# Replacements in a minibinder against a bacterial CBS domain-containing protein

The target is a bacterial CBS domain-containing protein.

Target sequence: MKVKDIMEPIKNWLTPEMSLREAVQVMRSTKRGHGLSVNGIVVLDQAMNLVGIVSTKDILRIIIPAHVFFEERLSDISWESIRREKSAIAESMLVSKIMTEDVRVIAAEETLLRCADIFLTEQIRRLPVVRSDGKVVGVVYLRDVYNALTKLLLE

Starting binder: DERITEDEFFRRAVPAQQDFRRQFKAVEARAREEDARIQARYGRTGDEALLERGLAELSRRSEREEQALVQAMQRRVEAVDARLDR

A model of the two together, with the target as the first chain:
């Protein structure tokens, strides 16, 4: 059994030129299997080359200003004024400015055991899947590898 | 009908995303114009309740239009993906 047999195919991605607002709407509308929202999405250029990944943490890091964490009680913070400021820049802030560029990948032809090794060694939960020419064709998730390997164990 | 390769998938899916981006920017531009009209009306009238209702209604409409564009893009890509030979 190979990574390509259990990966989710690429059906949604961001581009480096997208705004933060575009990215948020795509991520909020995107579901992985069983209707679960994604918490990370690949960034591809027009040739479908992997250039980065955007996580929900990356987005939170942008919309929560650093000074908020100096307040004695977060409940006293005026989120309306913060929201207004970040909403005003959401149309111009680019995905290329917020994405993580150093992204670990795995080949579609790799075994699930190799995939599990990478997940455990690097403590990550998802891997973009590439074919031999480097283009991204899917994403494999730790939970799906776990489900596949434990199913084989119980047979 | 016929199955397609991953290269053909890329060639057919990229235009869907390009169309999405163009249409999304158009929604944003129309929303900025309407926002400006709502603000100008407030400047003439001083009616805060009308301003707040107008901005809230604009925000809800813009969000619906933007989400509809994402969903349309996703349906186009899904239709192409359904023909992909894996």
């Amino acid at each position: 059994m190979k990574v390509k047999d259990i990966m989710e195919p690429i059906k949604n991605w961001l581009t480096p030129e997208m705004s933060l607002r575009e990215a948020v709407q795509v991520m909020r509308s995107t579901k992985r299997g069983h209707g679960l929202s994604v918490n990370g999405i690949v960034v591809l250029d027009q040739a479908m080359n992997l250039v980065g990944i955007v996580s929900t943490k990356d987005i939170l890091r942008i919309i929560i200003p650093a000074h908020v964490f100096f307040e004695e009680r977060l409940s006293d913070i005026s989120w309306e004024s913060i929201r207004r400021e970040k909403s005003a820049i959401a149309e111009s802030m680019l995905v290329s400015k917020i994405m993580t560029e150093d992204v670990r990948v795995i080949a579609a032809e790799e075994t699930l055991l190799r995939c599990a090794d990478i997940f455990l060694t690097e403590q990550i939960r998802r891997l973009p899947v590439v074919r031999s020419d480097g283009k991204v064709v899917g994403v494999v998730y730790l939970r799906d590898v776990y489900n596949a390997l434990t199913k084989l164990l119980l047979e | 009908d016929e199955r397609i390769t991953e290269d053909e998938f890329f060639r057919r899916a990229v235009p869907a995303q390009q169309d999405f981006r163009r249409q999304f920017k158009a929604v944003e531009a129309r929303a900025r114009e309407e926002d400006a009209r709502i603000q100008a009306r407030y400047g003439r009238t001083g009616d805060e309740a009308l301003l707040e209702r107008g901005l809230a209604e604009l925000s809800r409409r813009s969000e619906r239009e933007e989400q509809a564009l994402v969903q349309a893009m996703q349906r186009r890509v899904e239709a192409v993906d359904a023909r992909l030979d894996r």

Every structure and every effect on binding here is a computational prediction, not a measurement.

## Trial 1: F24V and E63R

The starting binder is the first template. Its F24, on helix 1, rests against target R21, E22 and Q25, while its E63, on helix 2, grazes target Q25 and R28. Together, F24V and E63R are predicted to reduce affinity sharply. No reliable complex emerges. Valine may cover too little surface, and arginine may repel target R28.

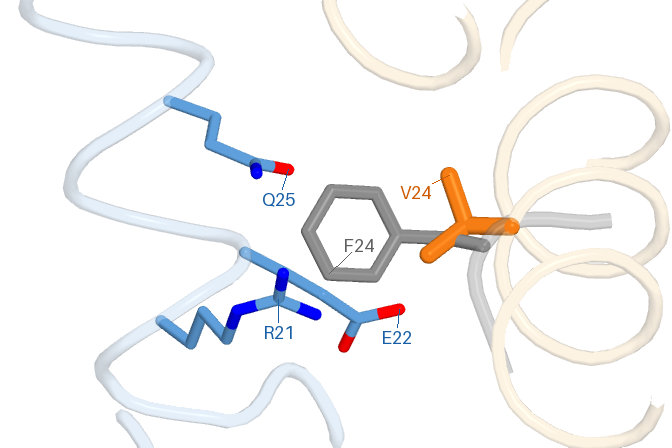
F24V, with the old side chain in gray, the new in orange, and target R21, E22 and Q25 in blue. Each close-up shows one of several predicted models, with close polar atoms joined by dashes; some don't hold up in repeat predictions, and the text doesn't count them.

## Trial 2: F9I and R86K

Binder F9, on helix 1, brushes target I10, and the binder's terminal R86 lies against target P9. The predicted effect of F9I with R86K is strongly unfavorable. The binder's placement becomes uncertain, which these modest contacts do not readily explain.

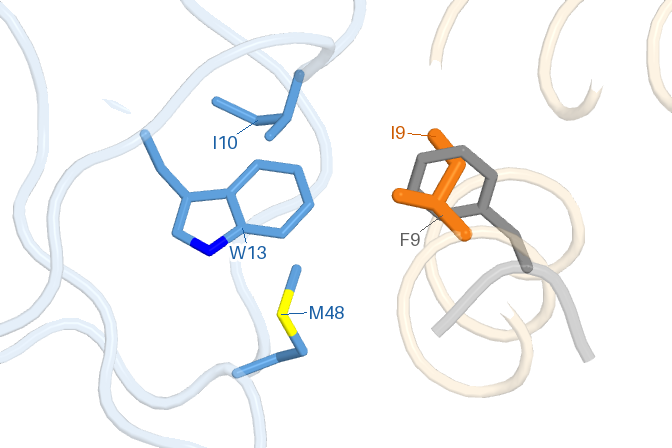
F9I overlaid on the template's pose, near target I10, W13 and M48.

## Trial 3: D7N and E28K

On helix 1, binder D7 forms a salt bridge with target R131 near target D133, and binder E28 touches the similarly charged target E91. D7N and E28K render the binder far less sticky in the prediction. No dependable pose remains, so removing apparent charge repulsion is no guarantee of improvement.

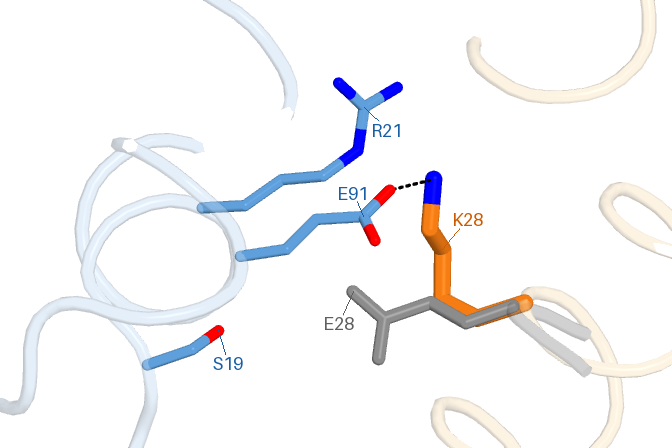
E28K beside target S19, R21 and E91.

## Trial 4: D7Q and F20V

Binder D7 pairs with target R131, while binder F20, midway along helix 1, covers target M18 and V26. The variant with D7Q and F20V has much lower predicted affinity and no trustworthy placement. Losing the charge, the ring's hydrophobic coverage, or both could be responsible.

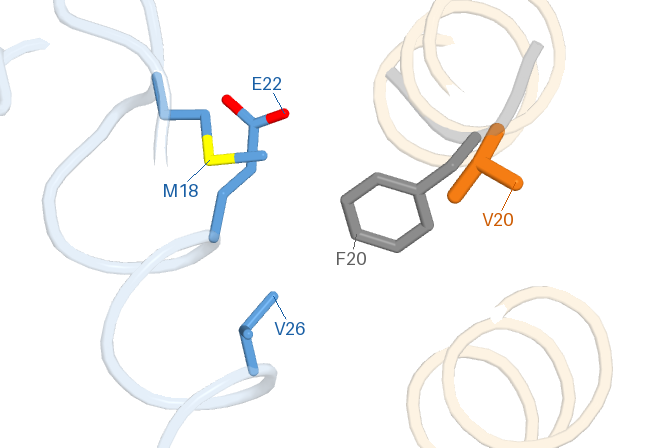
F20V overlaid on the template's pose, near target M18, E22 and V26.

## Trial 5: R32N and R86Y

Binder R32, on helix 1, makes a salt bridge to target E91, and binder R86 touches target P9. The computed effect of R32N with R86Y is unfavorable. Tyrosine keeps the proline contact, but the short, neutral asparagine hardly reaches target E91. That lost bridge may outweigh a new one between binder E28 and target R21.

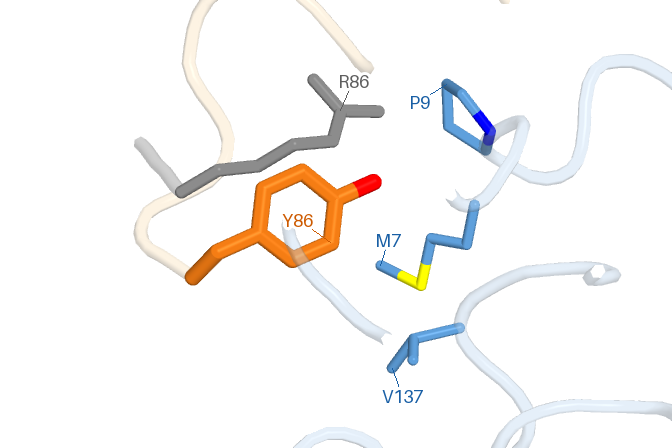
R86Y beside target M7, P9 and V137.

## Trial 6: E63I and Q74F

On helix 2, binder E63 skims target Q25 and R28, and binder Q74 hydrogen-bonds to target N12 and T30. E63I and Q74F are expected to make the binder much less sticky. The pose is unresolved, but two hydrophobic side chains probably suit these polar partners poorly.

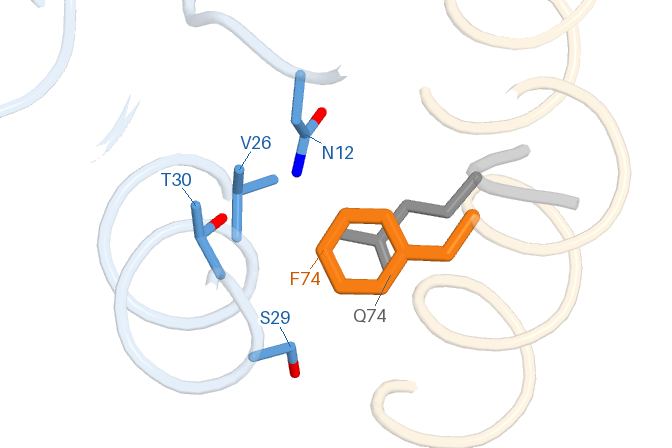
Q74F among target N12, V26, S29 and T30.

## Trial 7: F10D and E78D

Binder F10, on helix 1, leans on target M48 and K135; binder E78, on helix 2, forms a salt bridge with target K11. F10D with E78D greatly reduces predicted affinity, leaving no credible pose. Placing a charge against methionine is probably costly, and the shorter acid may miss the lysine.

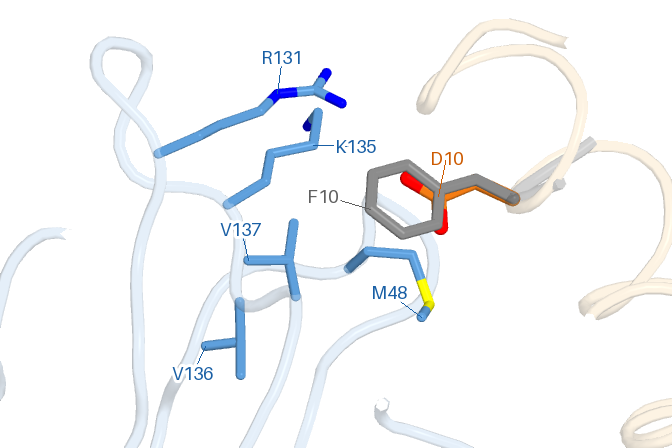
F10D overlaid on the template's pose, near target M48, R131 and K135.

## Trial 8: E63D

The template is still the starting binder, whose E63 only grazes target Q25 and R28. The predicted effect of E63D on binding is favorable. Aspartate hydrogen-bonds to target Q25 and forms a salt bridge with target R28. It keeps the charge with one less methylene, which apparently positions the carboxylate better. This variant becomes the template.

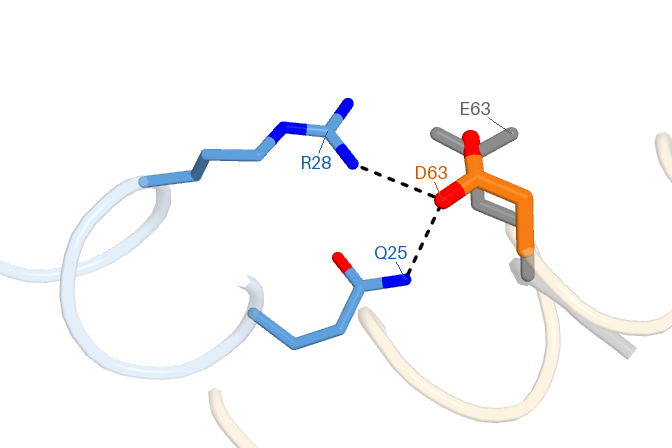
E63D beside target Q25 and R28.

## Trial 9: A13Y and F20E

On helix 1, binder A13 sits against target W13, and binder F20 against target M18 and V26. A13Y and F20E leave the modelled binder far less sticky. Its position cannot be established. Tyrosine may crowd the tryptophan, while glutamate would bring charge onto a hydrophobic patch.

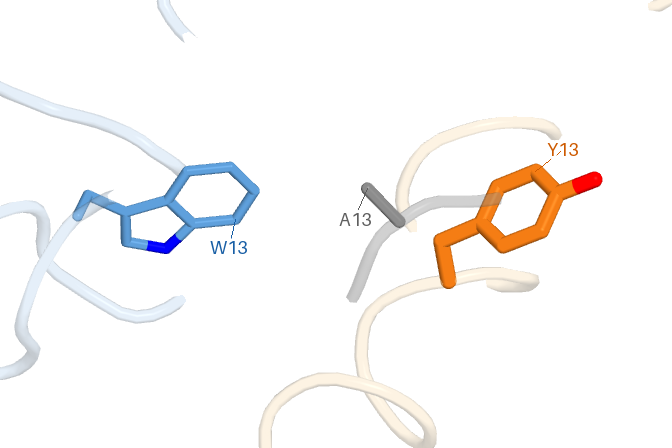
A13Y overlaid on the template's pose, next to target W13.

## Trial 10: F24R and K25Y

Binder F24 lies across target R21, E22 and Q25, and its neighbor K25 makes a salt bridge to target E22. F24R with K25Y is predicted to lower affinity steeply. No reliable arrangement is found. Arginine may repel target R21, and tyrosine cannot supply lysine's charge.

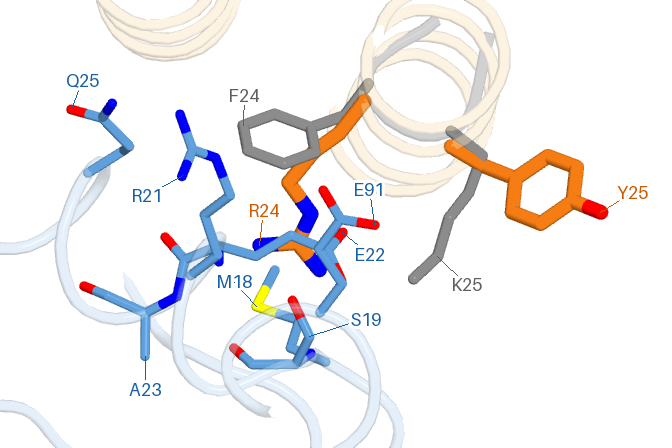
F24R and K25Y overlaid on the template's pose, near target R21, E22 and Q25.

## Trial 11: E6L and Q39V

Early in helix 1, binder E6 forms a salt bridge with target R131 and touches target V137; farther along, binder Q39 has no lasting contact. The computed effect of E6L with Q39V is favorable.

Leucine nestles against target R131, K135 and V137, plausibly because even charged residues offer nonpolar stems. Valine only brushes target E80, but target R83 gains a salt bridge with binder D35 and contact with binder L55. Binder D7 loses its bridge to target R131. Either replacement could drive the gain, and both join E63D in the template.

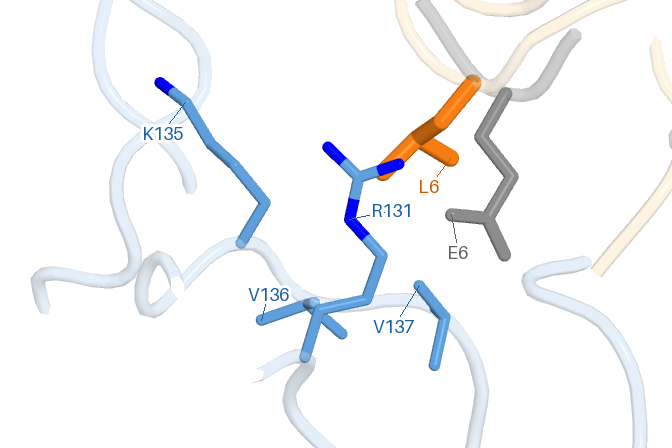
E6L among target R131, K135, V136 and V137.

## Trial 12: M73V and R86H

Binder M73, on helix 2, lightly touches target N12 and V26, while binder R86 now rests on target M7 and P9. M73V and R86H are predicted to render the binder much less sticky. Valine makes no persistent contact, histidine only skims the target, and binder F10 loses contact with target L44. The shorter side chains may loosen this end of the interface.

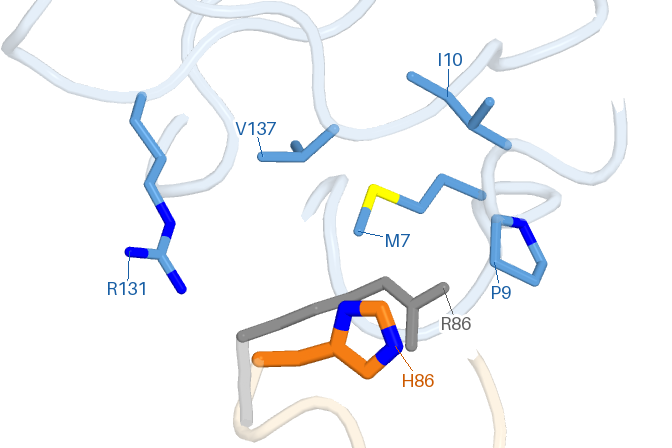
R86H near target M7, P9 and R131.

## Trial 13: F20L and E28Q

Binder F20 covers target M18 and V26, and binder E28 lies against target R21 and E91. F20L with E28Q causes a large drop in predicted affinity, with no convincing pose. Leucine preserves hydrophobicity, so the ring's size or shape may matter, although the lost charge could also contribute.

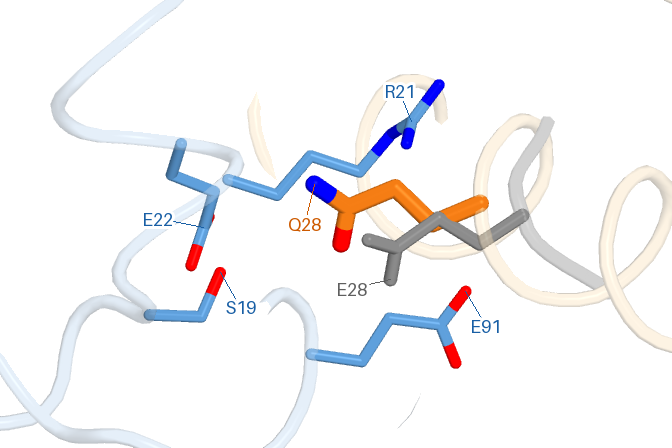
E28Q overlaid on the template's pose, near target R21 and E91.

## Trial 14: Q74E and R86Q

Binder Q74 now touches target K11 and T30 and hydrogen-bonds to the backbone of target K31; binder R86 meets target M7 and P9. The predicted effect of Q74E with R86Q is unfavorable. Glutamate hydrogen-bonds to target N12 and T30, but binder Q86 keeps only target M7, and binder F20 leaves target M18. The lost packing may outweigh the new hydrogen bonds.

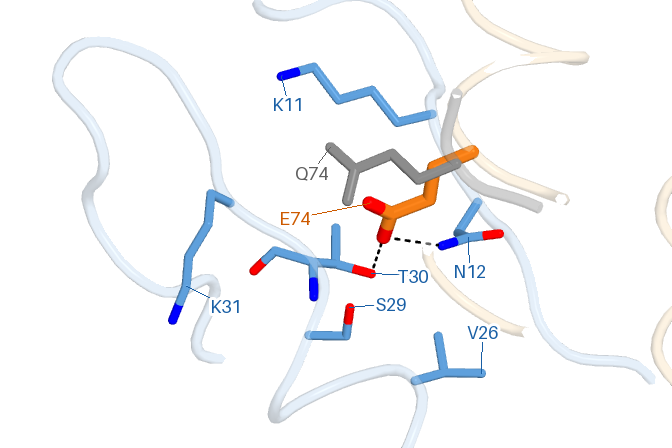
Q74E among target K11, N12, T30 and K31.

## Trial 15: E66D

Binder E66, on helix 2, forms a salt bridge with target R21 and a hydrogen bond with target Q25, lying against both. E66D makes the binder far less sticky in the prediction. No secure placement survives, probably because these interactions need glutamate's reach. The same shortening helped at binder position 63, so a conservative replacement must be judged by its site.

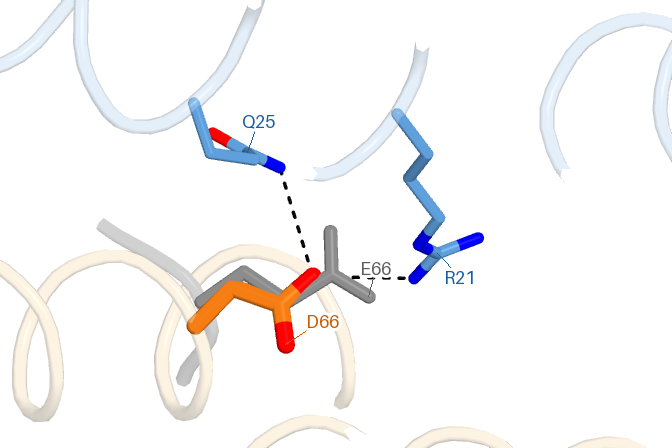
E66D beside target R21 and Q25.

## Trial 16: R21H and E48R

The binder's own R21, on helix 1, touches target M18, forms a salt bridge with target E22 and hydrogen-bonds to the backbone of target E17. Binder E48, on helix 2, has no stable target partner. R21H with E48R is predicted to enhance affinity.

Histidine lies against target E22 and hydrogen-bonds to it, while binder R48 stays unengaged. Elsewhere, binder F9 meets target W13, and binder Q67 hydrogen-bonds to target Q25. The compact histidine may let the helices settle differently, but neither replacement is tested alone. Both are kept.

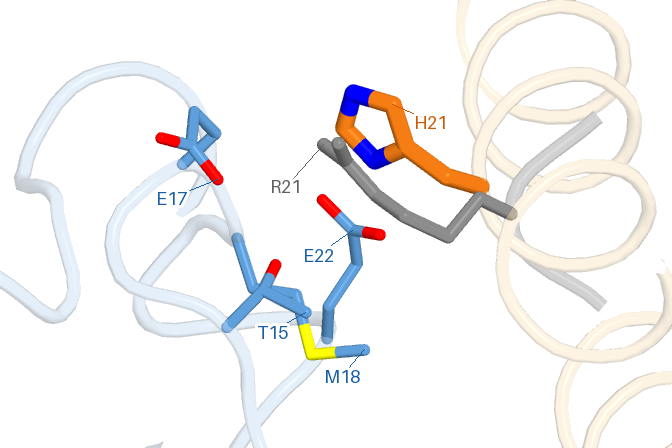
R21H near target T15, E17, M18 and E22.

## The final design

The best design carries E6L, R21H, Q39V, E48R and E63D. It is predicted to bind far better than the starting binder, with a confidently modelled interface.

Final binder: DERITLDEFFRRAVPAQQDFHRQFKAVEARAREEDARIVARYGRTGDRALLERGLAELSRRSDREEQALVQAMQRRVEAVDARLDR

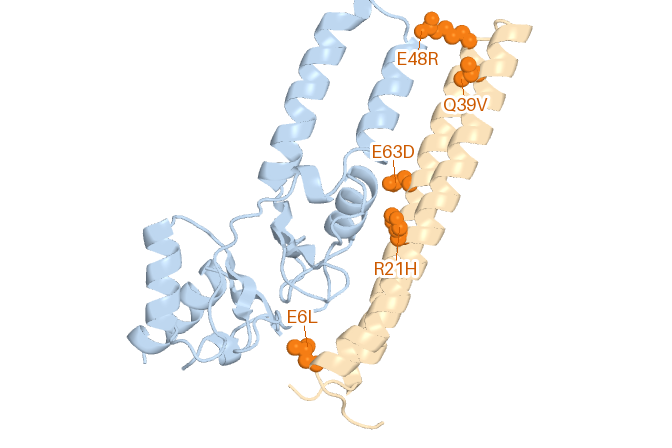
The final complex, with the target pale blue, the binder pale orange, and side chains that differ from the start as orange spheres.

## What this target wants from a binder

On helix 1, the predictions favor broad aromatic side chains: binder F10 against target W13, L44 and M48, binder F20 against target M18 and V26, and binder F24 across target R21, E22 and Q25. They also favor designs with binder L6 against target R131 and binder H21 hydrogen-bonded to target E22.

On helix 2, they favor polar side chains of suitable length. The clearest evidence, from single replacements, supports a short acid at binder position 63 for target Q25 and R28, and a longer one at 66 for target R21 and Q25. The favored design also keeps the neutral binder Q74 for target N12 and T30, and salt bridges from binder D7, R32, D35 and E78 to target R131, E91, R83 and K11, respectively.

The predictions argue against shortening binder E66. More tentatively, because the replacements come in pairs, they discourage shrinking or charging the binder's interface phenylalanines, making its positions 63 and 74 hydrophobic, or replacing its E28 or R86.